Minibinder variants against the nitroimidazole reductase NimA

The starting design is an 80-residue minibinder that rests its second and third helices mainly against strands of its target, NimA, a pyridoxamine 5'-phosphate oxidase superfamily protein from Actinomycetes. All structures, and the effect of every edit, are inferred from computation rather than measured.

Target sequence: MEDRRSLRELSRSDALRLLASVAVGRVVFTQRALPAIRPVNHVVTDGLVVFGTHDDSAVSAEVGRARGIVIAYEADEIDVASRTGWSVVVTGLATRVGESALADRYRQLLHPWVGTPNHVITLQPRLVTGFRLVPDLPPAALSAPRPTS

Starting design: NHDVDLDPGESAAEQMEKLLGLARRMAASLPPRSKVALGALAEHARRFVSRKLANGKEVSYQTLADIKSLLSAFYRQLAS

Predicted starting complex, target first:
């Protein structure tokens, strides 16, 4: 028998907690009818996924044009050696935060890796899907209770 | 015009069917590529609910309300 893996579905709360535990994710959106993906750093706060952008080209332009857009946001943590980990996708409404004390506070939370972001974007999670990749133990090993000592 | 009243007393499956009906009505007013995009979101939501129910999990009224909100927001984006 091969050493196999299985997927276990995460609850919304567990998925959002895992998303909060990492600082980088990927924004997935449509730009001029083409799929686009941007890695960004984020925090999860106030029930929102908050991320920053450094220019007005990709995601910030699309969010500004439509006064908010539906996007997907993905983060994961997968250990290649063990073939275990998790992935989370949030689908929801992304809006840009106007310049304000709130935007400044979000910038402070966002410990940015490439420099201070020009724009702060909030993503309101509407549909949260997540899975954990775990070892798929043989049934005999799982069904055999072990004495504790 | 494009709205639906969800009833928390109905099953999650019944409420999801209302949301699929809403998505179809919204799609009727959209250009072909936008119909496809809205349909994909509706189908994604349908599969999410179906998976929860098949696994014996509950799907809350708030989850269905969130799906409605998502469909409505995407429709406005596509229609603009």
């Amino acid at each position: 028998m091969e050493d196999r893996r299985s997927l276990r579905e995460l609850s919304r709360s567990d998925a959002l907690r895992l998303l909060a535990s990492v600082a980088v994710g990927r924004v997935v959106f449509t730009q001029r009818a083409l799929p686009a993906i941007r890695p960004v750093n984020h925090v999860v706060t106030d029930g929102l996924v908050v991320f920053g952008t450094h220019d007005d080209s990709a995601v910030s332009a699309e969010v500004g044009r439509a006064r908010g857009i539906v996007i997907a946001y993905e983060a994961d943590e997968i250990d290649v050696a063990s073939r275990t980990g998790w992935s989370v996708v949030v689908t929801g409404l992304a809006t840009r935060v106007g310049e304000s004390a709130l935007a400044d506070r979000y910038r402070q939370l966002l410990h940015p890796w490439v420099g201070t972001p020009n724009h702060v974007i909030t993503l309101q999670p509407r549909l949260v899907t997540g899975f954990r990749l775990v070892p798929d133990l043989p049934p005999a090993a799982l069904s055999a209770p072990r004495p504790t000592s | 015009n494009h709205d639906v009243d969800l009833d928390p007393g109905e099953s999650a499956a019944e409420q999801m069917e209302k949301l699929l009906g809403l998505a179809r009505r919204m799609a009727a007013s959209l250009p072909p590529r936008s119909k496809v995009a809205l349909g994909a979101l509706a189908e994604h939501a349908r599969r999410f609910v179906s998976r929860k129910l098949a696994n014996g999990k509950e799907v809350s009224y708030q989850t269905l309300a969130d799906i409605k909100s998502l469909l409505s927001a995407f429709y406005r984006q596509l229609a603009s």

From helix 2, binder Phe48 lies against target Leu127 and Thr129, while binder Arg51 and Lys52 form salt bridges with target Glu9. From helix 3, binder Ile67, Leu70 and Phe74 cover a patch around target Val70 and Leu127. Binder Asp66 and Ser69 make polar contacts with target Arg126, and binder Gln77 reaches target Ile69. This design is the current lead until a variant outranks it.

F48R puts arginine in place of the binder ring lying on target Leu127 and Thr129. The change seems to hurt predicted binding. No reliable pose emerges, plausibly because a charged group suits this largely nonpolar spot poorly.

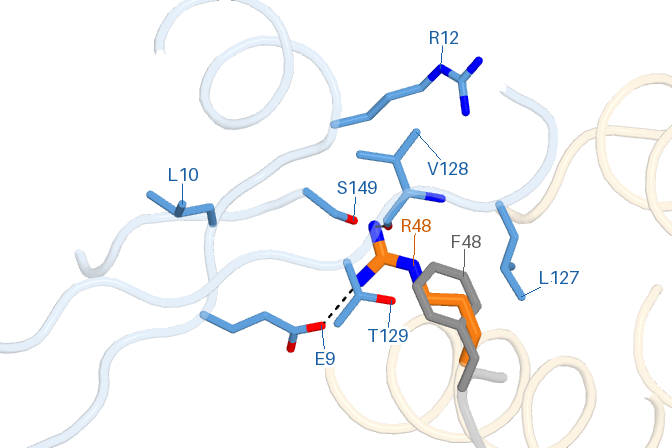
F48R near target Glu9, Leu127 and Thr129, with the old side chain gray, the new one orange and target residues blue. In every panel, a dashed line is a polar contact in that particular model; the text follows the consensus of the predictions, so the two can differ.

R51H replaces the binder arginine paired with target Glu9. If it is introduced, the predicted verdict is impaired binding. The binder can no longer be placed with confidence. Histidine is shorter and mostly neutral, so it probably cannot sustain the salt bridge.

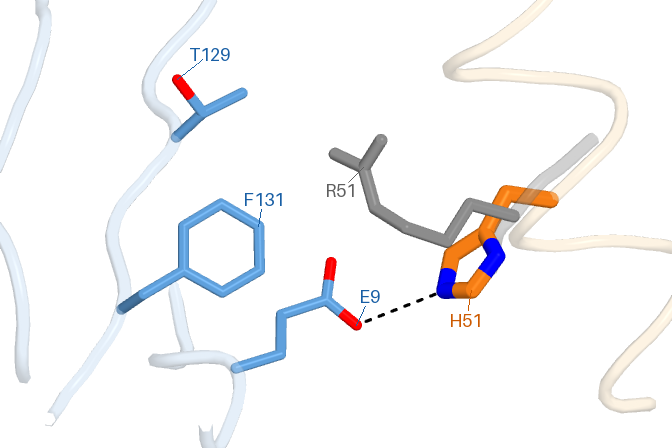
R51H with target Glu9, Thr129 and Phe131.

L41M alters a helix 2 leucine that only grazes target Thr91. Introduced into the current lead, it produces no net change in modelled binding and is not kept. Methionine settles against Thr91, binder Arg51 meets target Phe131, and binder Asn55 hydrogen-bonds to target Glu9. The loss of binder Ser69's bond to target Arg126 may offset these gains.

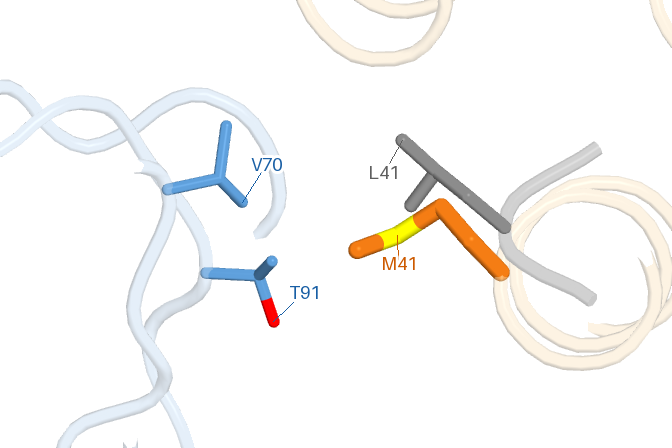
L41M with target Val70 and Thr91.

K52Q removes the charge from the binder lysine paired with target Glu9. It is flagged as a possible no-op for predicted affinity, and lysine stays. Glutamine hardly reaches Glu9, suggesting that this salt bridge is dispensable while binder Arg51 remains.

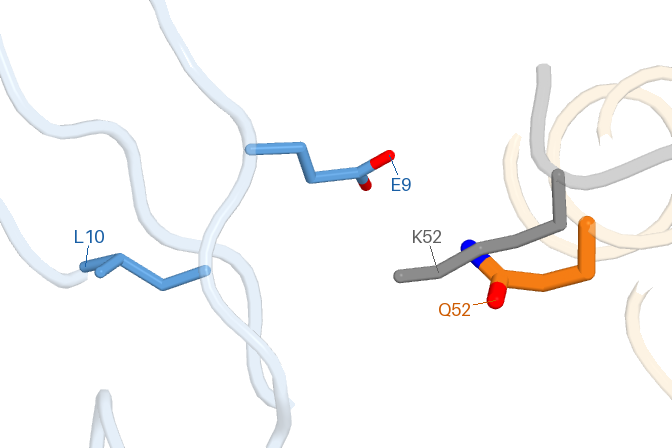
K52Q with target Glu9 and Leu10.

F74V shrinks the helix 3 side chain resting on target Val70. The edit appears to weaken computed binding. The pose becomes uncertain, perhaps because valine is too short to reach the target and its beta-branched shape is unfavorable in a helix.

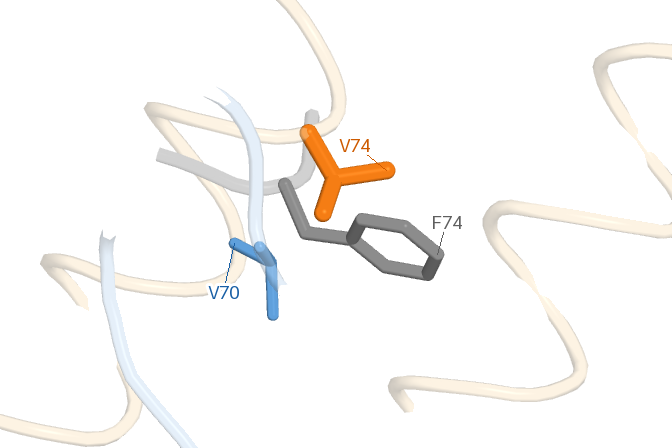
F74V with target Val70.

K52I swaps the binder lysine beside target Glu9 for a hydrophobic residue. With it, binding is expected to suffer. No dependable pose is found. Since glutamine is tolerated, charge loss alone is an unlikely cause, and a branched, nonpolar group may simply fit badly beside the acid.

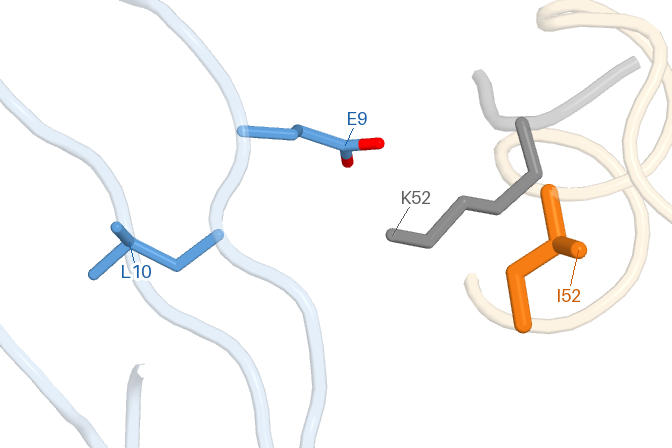
K52I with target Glu9 and Leu10.

L70K replaces the binder leucine nestled among target Val70, Thr91, Gly92, Arg126 and Leu127. In the current lead, it produces a loss in predicted binding. The binder has no well-defined placement, probably because lysine would bury a positive charge next to target Arg126.

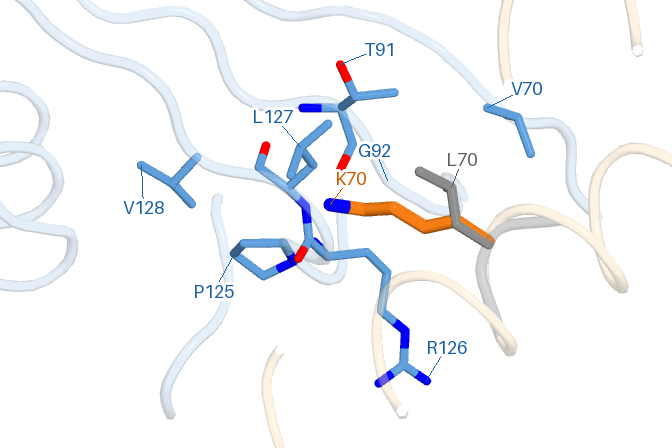
L70K laid onto the earlier design's pose, with target Val70, Thr91, Gly92, Arg126 and Leu127.

F74L trades the binder ring on target Val70 for leucine. The prediction flags little change in affinity, and the edit is not carried forward. Leucine keeps the Val70 contact, and binder Arg51 picks up target Phe131, so an aromatic ring seems unnecessary here.

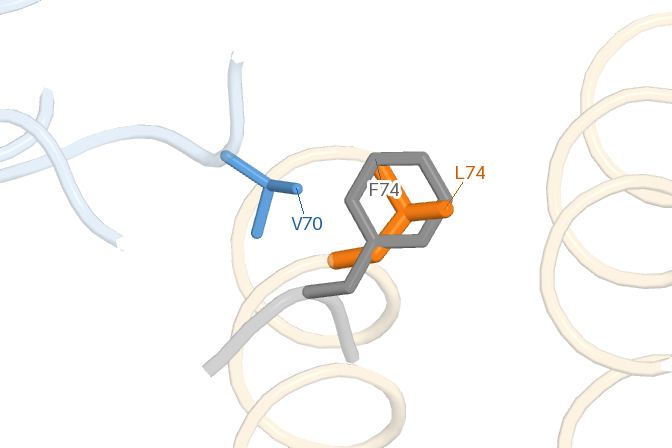
F74L with target Val70.

F48V puts a smaller hydrophobic residue where the binder meets target Leu127 and Thr129. It seems to do nothing to modelled binding, so phenylalanine stays. Valine touches both residues, suggesting that nonpolar character matters more than size.

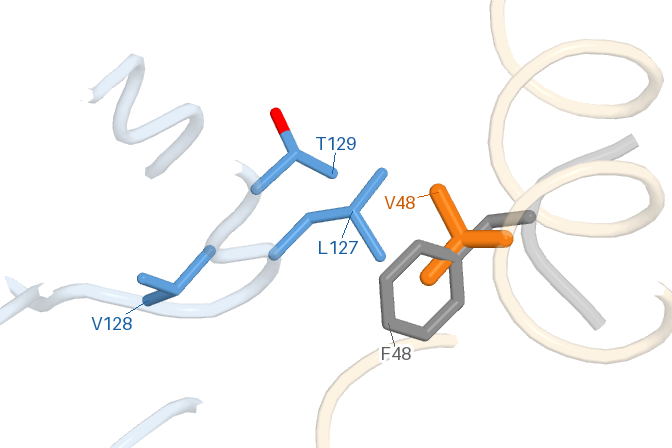
F48V with target Leu127, Val128 and Thr129.

L70H places a polar ring at the binder leucine's seat between target Val70 and Leu127. The computed verdict is weaker binding. As with lysine, the pose is unresolved, which is consistent with a site that prefers an aliphatic side chain.

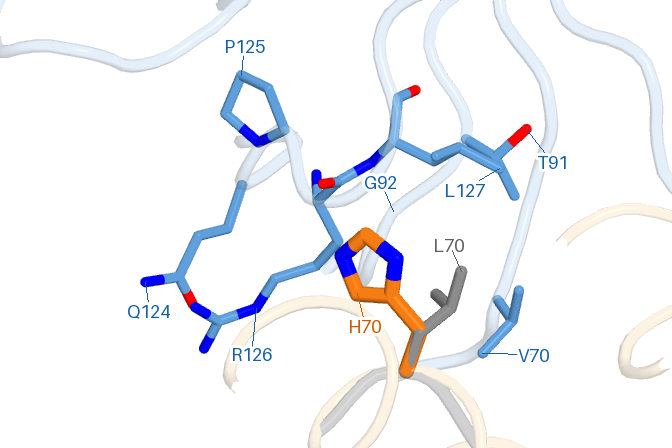
L70H laid onto the earlier design's pose, with target Val70, Thr91, Gly92, Arg126 and Leu127.

Q77H changes the helix 3 glutamine that touches target Ile69 and hydrogen-bonds to the backbone of target Val70. It produces a gain in predicted binding, and this design becomes the current lead. Histidine keeps Ile69, adds target Thr30 and exchanges the backbone bond for one to target Glu62. Binder Phe74 also gains target Thr30, binder Leu78 target Ala33, and binder Arg51 target Phe131, although binder Ser69 loses its bond to target Arg126. A ring that can both pack and hydrogen-bond probably seats this end of the helix better.

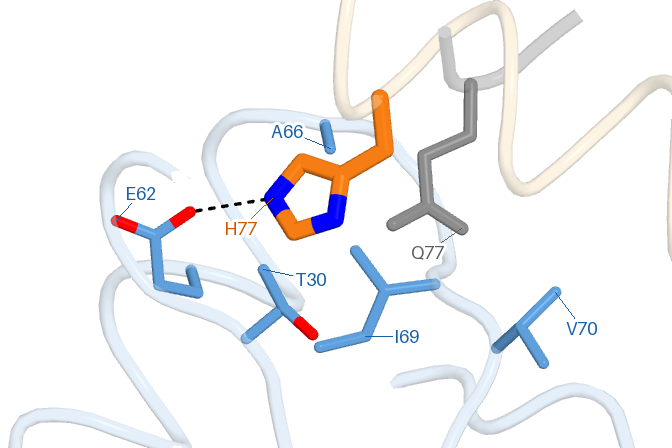
Q77H with target Thr30, Glu62, Ala66, Ile69 and Val70.

S34A removes the hydroxyl from a helix 2 serine that just brushes target Ala33. It is flagged as a possible gain in computed affinity and joins Q77H in the current lead. Alanine's touch is equally faint, so the contacts do not explain the result. Its stronger preference for helices may contribute.

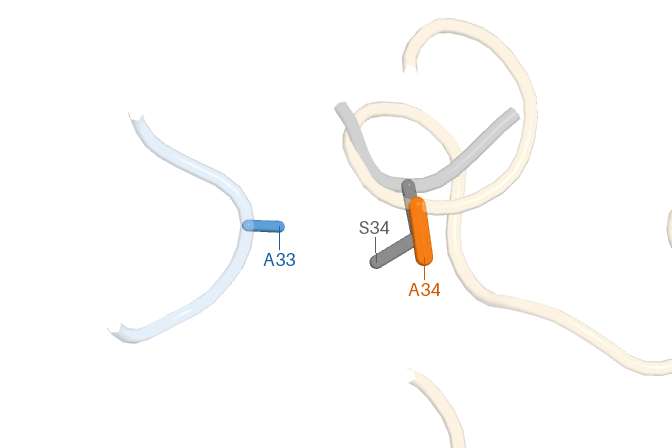
S34A with target Ala33.

F74Q puts an amide in place of the binder ring that now lies on target Thr30 and Val70. The change seems to help predicted binding greatly and is added to the current lead. Glutamine retains Val70 and hydrogen-bonds to Thr30, while binder Leu41 also comes against target Val70. Glutamine apparently offers the reach that leucine has and valine lacks, plus a partner for the threonine hydroxyl. The benefit may depend on Q77H, which brings this position against Thr30.

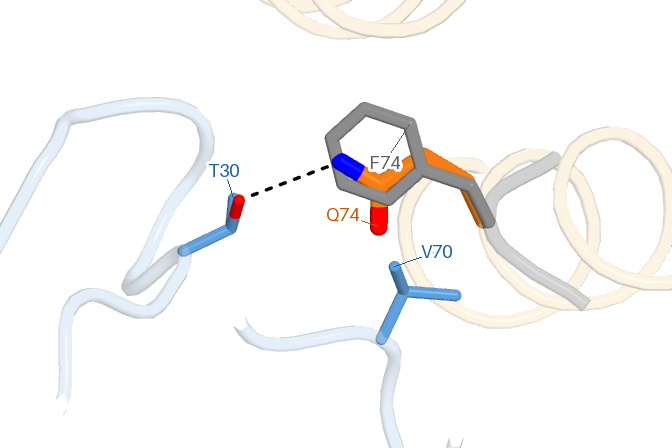
F74Q with target Thr30 and Val70.

F48N sets a short amide where the binder ring covers target Leu127 and Thr129. If it is introduced, binding is predicted to be far worse. Asparagine keeps only Thr129. Because valine is tolerated in an earlier design, the likely cause is the loss of nonpolar cover for Leu127.

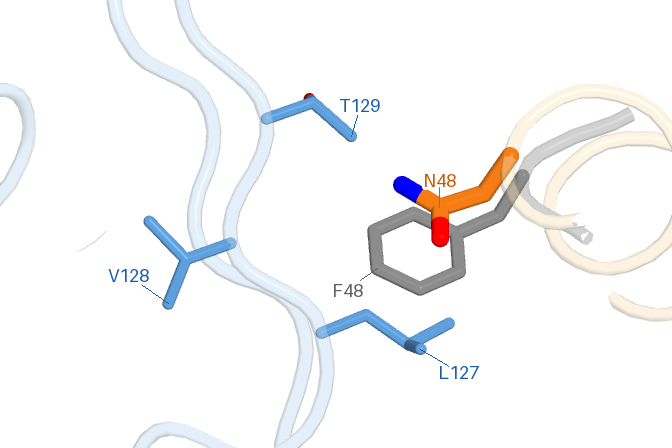
F48N with target Leu127, Val128 and Thr129.

H2D alters a binder loop residue with no lasting target contact. It produces no net change in expected binding and is left out. Aspartate makes no stable contact either, as befits a position away from the interface.

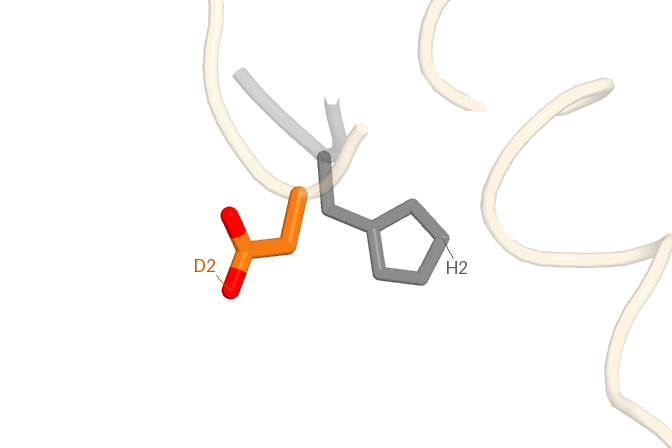
H2D, with no target residue close enough to be drawn.

L78T shortens the helix 3 residue that leans on target Ala33. The flag here is a possible loss of predicted affinity. Threonine fails to hold that contact, binder Gln74 loses target Thr30 and Val70, and binder Arg33 leaves target Leu34. New packing of binder Ala37 on target Thr30 and binder His77 on target Glu62 does not appear to compensate. Leucine may therefore help keep its neighbors in position.

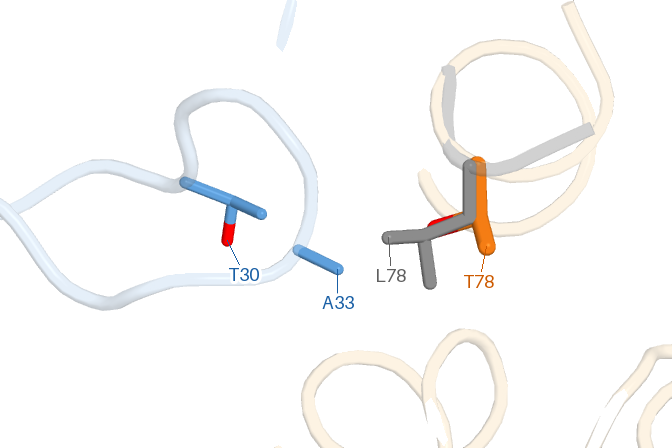
L78T with target Thr30 and Ala33.

F48Y adds a hydroxyl to the binder ring on target Leu127 and Thr129. It seems to leave modelled binding unchanged and is not adopted. Tyrosine keeps target Leu127 but gives up target Thr129, the reverse of asparagine, which points to Leu127 as the more important partner.

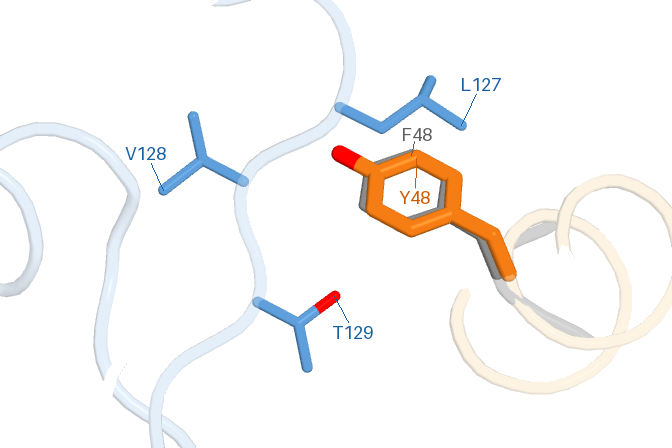
F48Y with target Leu127, Val128 and Thr129.

R76N replaces a helix 3 arginine that skims target Ala66, Arg67 and Gly68. The predicted verdict for binding is no change, and arginine stays. Asparagine has no persistent contact, so the glancing touch probably contributes little.

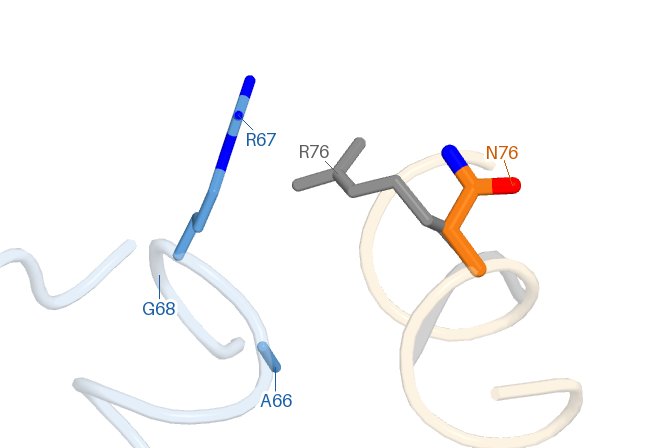
R76N with target Ala66, Arg67 and Gly68.

The best design overall carries S34A, F74Q and Q77H. It ranks far above the start in predicted binding, and its interface is modelled with confidence.

Final design: NHDVDLDPGESAAEQMEKLLGLARRMAASLPPRAKVALGALAEHARRFVSRKLANGKEVSYQTLADIKSLLSAQYRHLAS

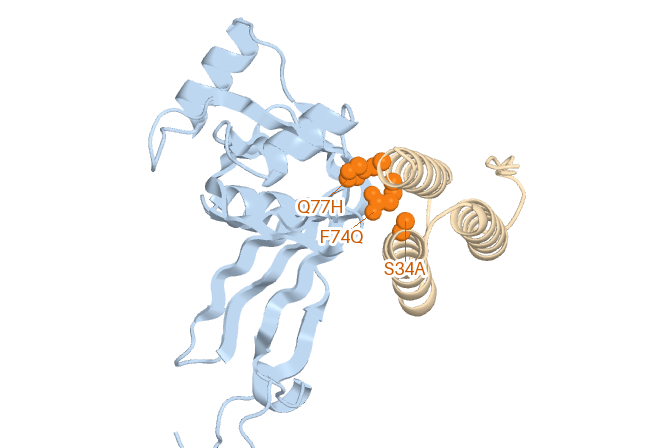
The whole final complex, with the target pale blue, the binder pale orange and the side chains that differ from the start as orange spheres.

The predictions favor a nonpolar center over target Val70 and Leu127, supplied by binder Leu41, Ile67, Leu70 and position 48, where phenylalanine, valine or tyrosine serves. They favor binder Arg51 opposite target Glu9, while binder position 52 accepts lysine or glutamine. Binder Asp66 pairs with target Arg126 and binder His44 bonds to target Thr91, though no edit tests either.

Toward the end of helix 3, the predictions favor side chains that both pack and hydrogen-bond: binder Gln74 at target Thr30, and binder His77, which in the final design bonds to target Glu62 and Arg65. Binder Leu78 on target Ala33 and alanine at binder position 34 are also preferred. The binder edits to avoid are charged or small polar residues at 48, polar or charged ones at 70, histidine at 51, and beta-branched residues at 52, 74 and 78.